# Reading a nanobody interface on an Mrr-like domain

The target is a Bacillota protein containing a restriction system Mrr-like N-terminal domain, and the sequence used here may cover just one domain. Its binding site combines a helical surface, rich in aromatic and basic side chains, with a neighbouring loop that carries several acidic ones.

Target sequence: MKKMYFPSNGMLEEAVIKSLELLGGTATTKQINQKVIEVLELPDEVVQLEDESGLGTKLNYRLRWARTNLKSKGKIKNVSKGTWCLS

Starting nanobody (VHH): QLQLVESGGGLVQAGGSMRLSCAASGTISSADVGWHRQAPGKQRELVARIYKTVPDYDDSVKGRFTISRDNTKNTVYLQMNSLKVEDTAVYYCAAMLNPSEDYDDPDAYWGQGTQVTVSS

A model of the two together, with the target as the first chain:
Amino acid sequence: MKKMYFPSNGMLEEAVIKSLELLGGTATTKQINQKVIEVLELPDEVVQLEDESGLGTKLNYRLRWARTNLKSKGKIKNVSKGTWCLS
Amino acid sequence: QLQLVESGGGLVQAGGSMRLSCAASGTISSADVGWHRQAPGKQRELVARIYKTVPDYDDSVKGRFTISRDNTKNTVYLQMNSLKVEDTAVYYCAAMLNPSEDYDDPDAYWGQGTQVTVSS
């Protein structure tokens, strides 16, 4: 049986950037998270994994940290709360 | 403003152990706290995080690293065992004070980093 691997943090960061590009350079958190699923072609079982902390799905939790890293590096910024753009 | 200061880095031989500390200037007992690392020429990546009492680890460190918190000291620790040369990186602590929102990202506070160098 094939073991399902979760995307690396680097893959998630690259996917966030690509998603914003495909969404026209500005998008909401929800739009980015959905586009990342498409960009990485993630299967439903990966998307549906819950984070053990109760903070939501593991994917969305890891994407929060990916956006945080990208922002700290100046690659993306908030236009407003919950809305992101390429720097 | 919350300030985070990492400490405990240095030089260590492969197979050795090291404990990093992330001391906060204020209460972080309900914060989502992550340890991240940036190896030379690579992107910064989440290594381990802890929310309340629940840890999670990147697969590359699972079984070797342990994240923990001491709320009486406003400090989060990363115990690193069985260190490998590929663990060489600057290690950063980051905290999000209001982590309960699924689609909104709380502001994160970042430390300045501590160097860990693992020699063969």

Every structure and outcome below reflects a computational prediction, not a laboratory measurement. Each variant is built on and compared with the best design so far, called the reference. Residues are numbered sequentially along each chain, not by an antibody scheme.

## CDR3 along the helix and the acidic loop

M96Q/D104E, a pair of CDR3 mutations, is predicted to improve binding. The binder's Met96 lies against target Arg64, Trp65 and Thr68. Gln96 occupies the same place but hydrogen-bonds to Arg64 and Thr68, so an amide may suit these polar neighbours better than a thioether. Glu104 touches target Lys81, as Asp104 does, and the binder's Asp32 gains a salt bridge to target Arg64. Neither mutation is tested alone, and both enter the reference.

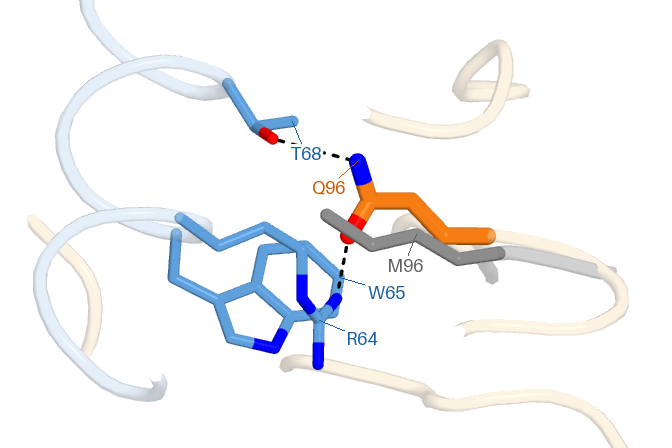
M96Q beside target Arg64, Trp65 and Thr68, with the old side chain in gray, the new one in orange and target residues in blue. These views use one predicted model apiece and draw its polar contacts as dashes; the text goes by what most predictions agree on, which may be fewer bonds.

With S100T/E101R, predicted affinity rises. Binder position 100 only grazes target Leu55 as either serine or threonine. Glu101 rests on target Leu55 and Gly56; Arg101 keeps these contacts and adds a salt bridge to Glu50 and a hydrogen bond to the Gly54 backbone. Reversing the charge beside an acidic loop is the likely benefit, although Thr100 may contribute. This variant becomes the reference.

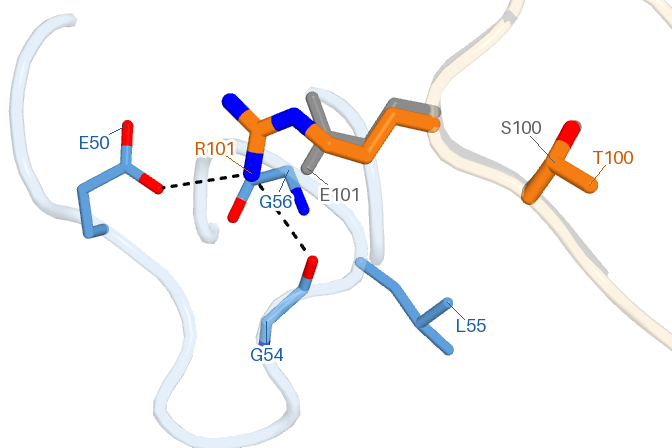
S100T/E101R with target Glu50, Gly54, Leu55 and Gly56.

## CDR1 and the helical face

D32Q is predicted to be strongly deleterious. In CDR1, Asp32 hydrogen-bonds to target Tyr61 and Trp65 and pairs with Arg64. Gln32 merely touches Trp65, and the binder's Gln96 also loses its hydrogen bond to Arg64. New CDR2 contacts with target Tyr61 and Arg62 do not compensate. The site appears to favor a short, negatively charged side chain, and Asp32 stays.

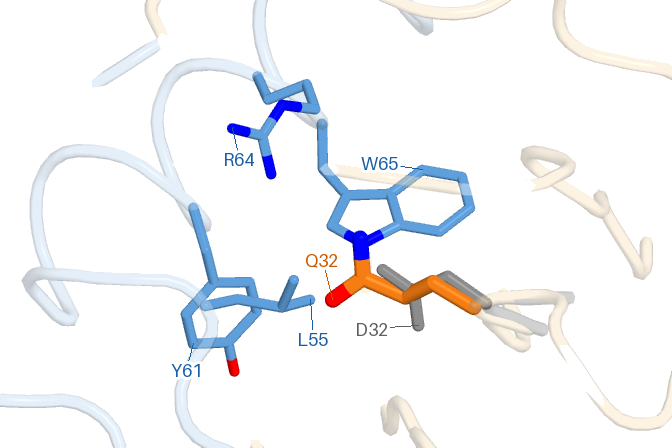
D32Q among target Leu55, Tyr61, Arg64 and Trp65.

## CDR3 and the edge of CDR2

R101Y is expected to reduce affinity. Tyrosine still covers target Leu55 and Gly56, but lacks arginine's bonds to Glu50 and the Gly54 backbone. This single mutation suggests that the polar interactions matter beyond simple coverage of the loop, and the reference keeps Arg101.

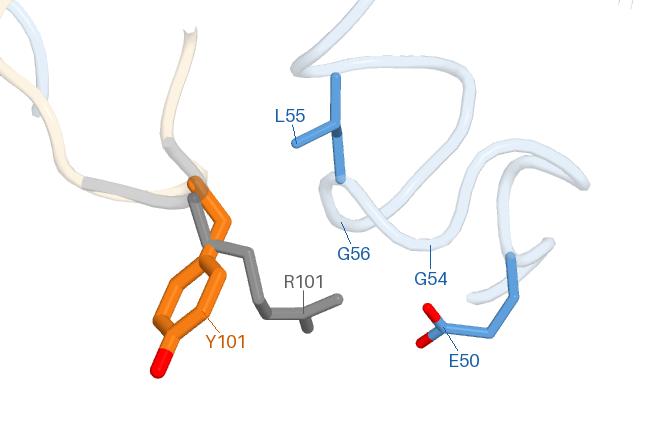
R101Y against target Glu50, Gly54, Leu55 and Gly56.

For T100W, predicted affinity falls sharply. Tryptophan makes no more than the marginal contact that threonine has with target Leu55. Meanwhile the adjacent Arg101 loses its hold on target Glu50, Gly54 and Leu55. The bulky ring probably disturbs how CDR3 presents that arginine, showing how a residue with little contact can still matter. Thr100 is retained.

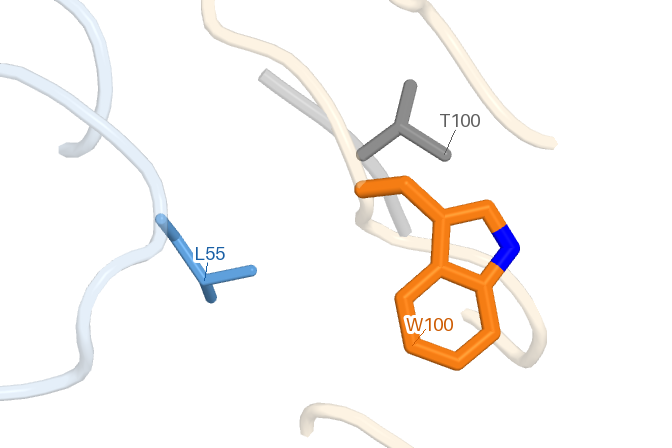
T100W near target Leu55.

D58S/R101H is predicted to impair binding. In CDR2, Asp58 has no stable target contact, and Ser58 only brushes target Asn9. His101 keeps just the Leu55 contact out of those that arginine makes with the target loop. Histidine is shorter and mostly uncharged, so the result fits the lesson from tyrosine, though Ser58 may play a part. Neither mutation is kept.

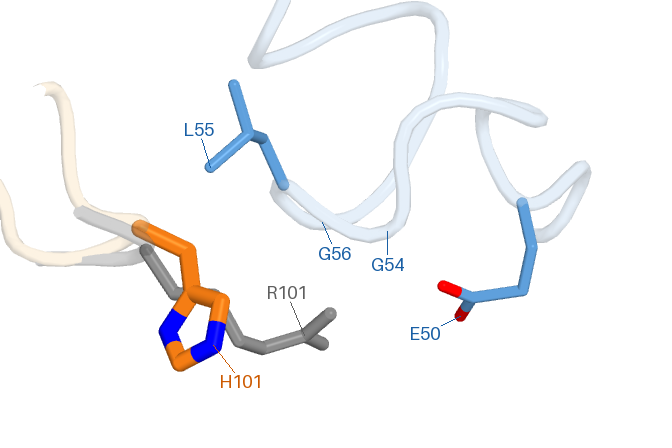
R101H beside target Glu50, Gly54, Leu55 and Gly56.

D58G/D105A is expected to reduce affinity greatly. Binder position 58 makes no lasting contact before or after. Asp105 forms a salt bridge with target Arg67 and lies against Arg64 and Trp84, whereas Ala105 reaches only Arg64. Nearby, the binder's Tyr103 and Glu104 change partners. Losing the charge pair plausibly unsettles this stretch of CDR3, but added flexibility from Gly58 cannot be excluded. The reference is unchanged.

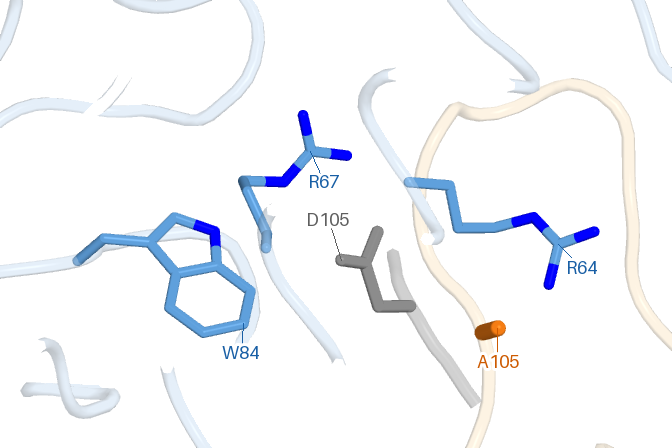
D105A with target Arg64, Arg67 and Trp84.

D58I/P99A is predicted to be neutral. Ile58 gains only a glancing contact with target Asn9, and Ala99 sits against target Leu55 as proline does. Unless the mutations offset each other, neither the binder's Asp58 nor its proline ring seems essential. The pair is not carried forward.

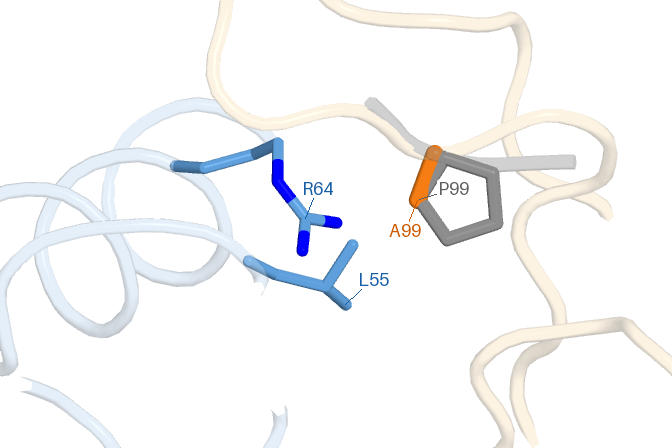
P99A near target Leu55 and Arg64.

Predicted affinity falls steeply with P99E. Unlike proline, Glu99 finds no stable contact with target Leu55 or any other target residue, and the binder's Arg101 loses its links to target Glu50 and Gly56. A carboxylate is probably a poor match for a leucine set in an acidic loop. Pro99 remains.

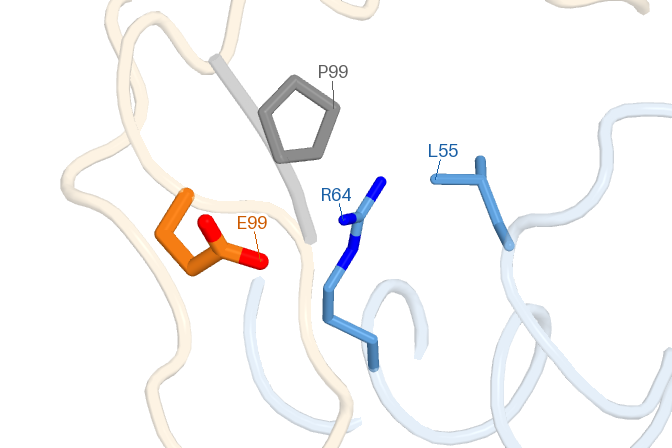
P99E with target Leu55 and Arg64.

P99D/Y103W is predicted to impair binding severely. Asp99 loses the contact with target Leu55, and the binder's Arg101 is parted from target Glu50, Gly54 and Leu55. Tyr103 lies on target Thr29 and Lys30, whereas Trp103 meets Leu55, Asn60 and Arg64, implying a rearranged interface. The result agrees with acid being unwelcome at position 99, but the tryptophan may share the blame. Both mutations are discarded.

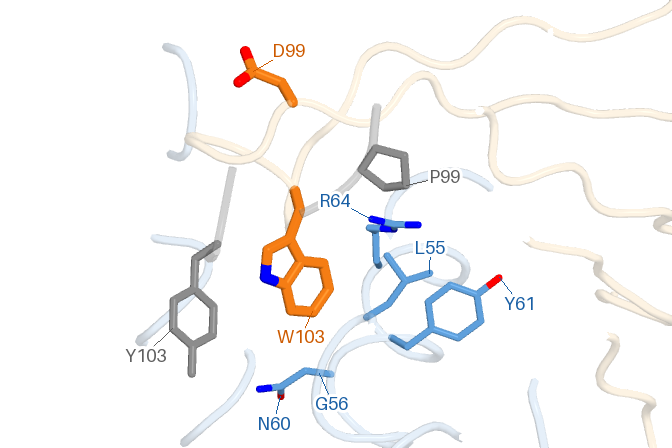
P99D/Y103W, with the old binder overlaid on the new pose, near target Leu55, Asn60, Tyr61 and Arg64.

## CDR2 and CDR3 between helix and loop

R49W is expected to enhance affinity substantially. In CDR2, Arg49 forms a salt bridge with target Asp51 and a hydrogen bond with Tyr61. Trp49 gives up those bonds and settles against target Asn9, Tyr61 and Arg62. Among other shifts, the binder's Asp56 gains a salt bridge to target Lys58, and its Leu46 moves against target Asn9.

A broad, neutral ring may fill this surface better while removing a positive charge near target Arg62. A salt bridge is therefore not always the best use of a position. Trp49 joins the reference.

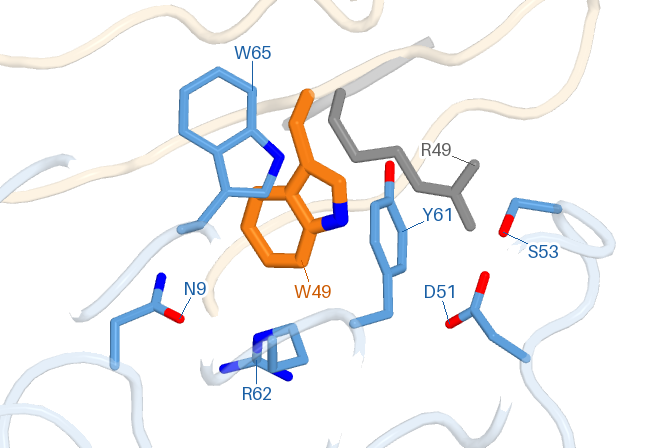
R49W among target Asn9, Asp51, Tyr61 and Arg62.

Y51A is predicted to be deleterious. The CDR2 residue Tyr51 covers Ser53 and Leu55 of the target loop, while Ala51 touches target Tyr61 instead. The binder's Asp32 also loses its contacts with target Trp65. A methyl group seems too small to replace the ring against the loop, so Tyr51 stays.

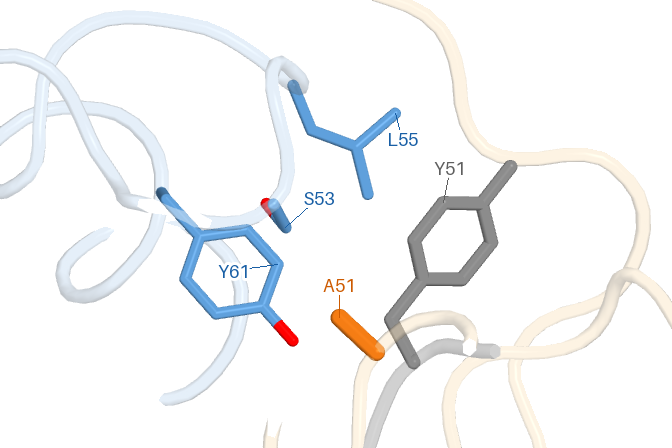
Y51A beside target Ser53, Leu55 and Tyr61.

A94P leaves predicted affinity essentially unchanged. At the base of CDR3, alanine and proline both touch target Trp65, which appears to accept either small nonpolar residue. The framework's His36 trades its hydrogen bond to target Asn69 for simple contact. The reference keeps Ala94.

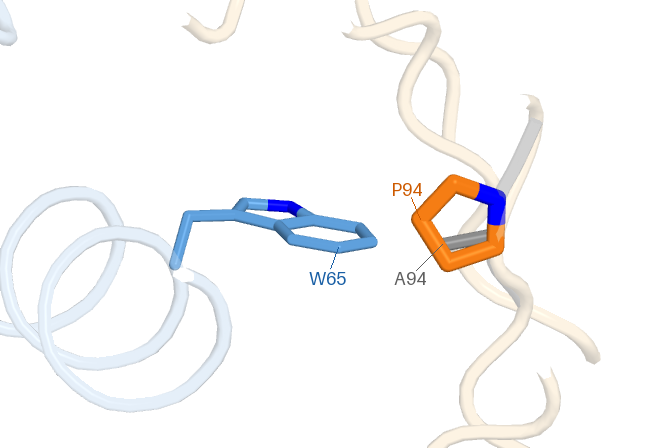
A94P against target Trp65.

With Y51I/P106D, predicted affinity falls. Ile51 keeps target Ser53 and gains Tyr61, but loses Leu55, as alanine does. In CDR3, Pro106 scarcely reaches target Arg64, whereas Asp106 hydrogen-bonds to Asn78 and touches Trp84. The salt bridge from binder Asp56 to target Lys58 also disappears. Uncovering Leu55 could explain both results at position 51, although the effects of this pair cannot be separated. Neither mutation is adopted.

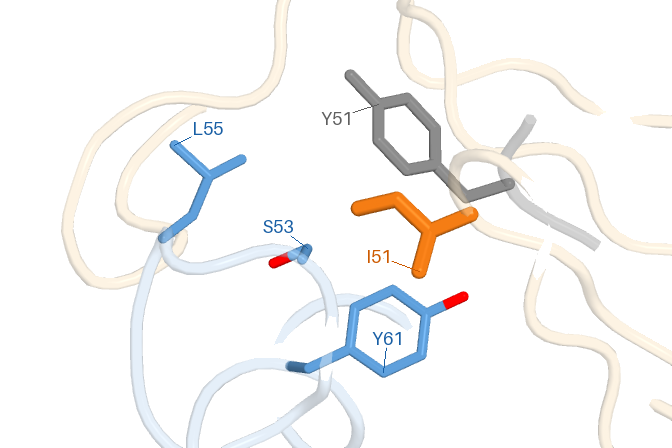
Y51I with target Ser53, Leu55 and Tyr61.

P99V is predicted to be neutral. Valine preserves proline's contact with target Leu55 and also reaches Arg64, to no evident advantage. Across the variants, compact nonpolar residues at binder position 99 hold the leucine, while acidic ones do not. Proline is retained.

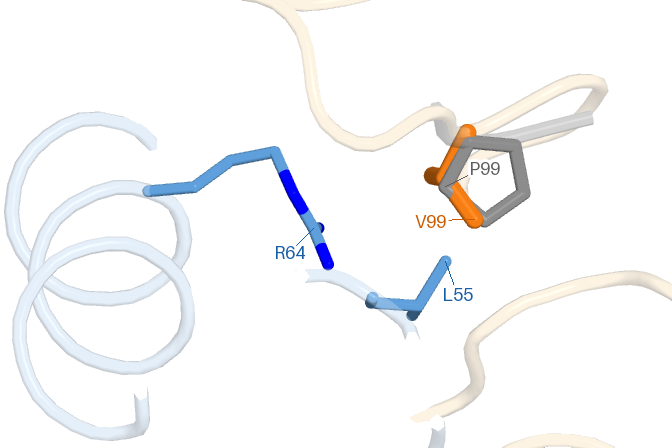
P99V beside target Leu55 and Arg64.

For V54Y, predicted affinity holds about steady. Valine and tyrosine at this CDR2 position both rest on target Glu52 and Ser53. The larger side chain finds no new partner, which may be why it adds nothing, and Val54 stays.

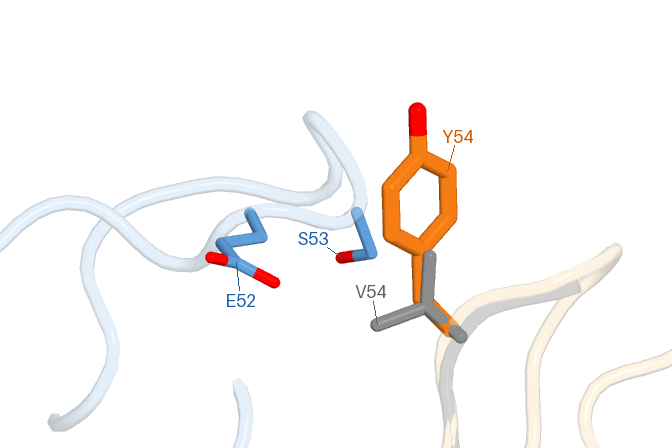
V54Y against target Glu52 and Ser53.

## The whole interface

The best design carries R49W/M96Q/S100T/E101R/D104E. It is predicted to bind far better than the starting nanobody, and its interface is modelled with confidence.

Final sequence: QLQLVESGGGLVQAGGSMRLSCAASGTISSADVGWHRQAPGKQRELVAWIYKTVPDYDDSVKGRFTISRDNTKNTVYLQMNSLKVEDTAVYYCAAQLNPTRDYEDPDAYWGQGTQVTVSS

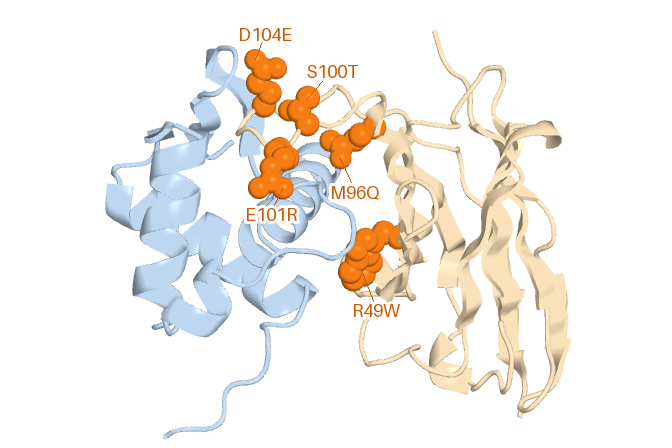
The final complex, with the target in pale blue, the binder in pale orange and side chains that differ from the start as orange spheres.

On the target's helical face, the predictions favor a large aromatic residue at binder position 49, against Asn9, Tyr61 and Arg62, and a short acid at position 32, engaging Tyr61, Arg64 and Trp65. Evidence from paired mutations also supports an amide at binder position 96, facing target Arg64 and Thr68, and an acid at 105, facing target Arg67.

Along the acidic loop, they favor arginine at binder position 101 to reach target Glu50, with tyrosine at 51 and a compact nonpolar residue at 99 around target Leu55. Binder positions 54 and 94 tolerate the alternatives tried. The changes they disfavor are acids at 99, a bulky ring at 100, smaller nonaromatic residues at 51, and loss of charge at 32, 101 and probably 105.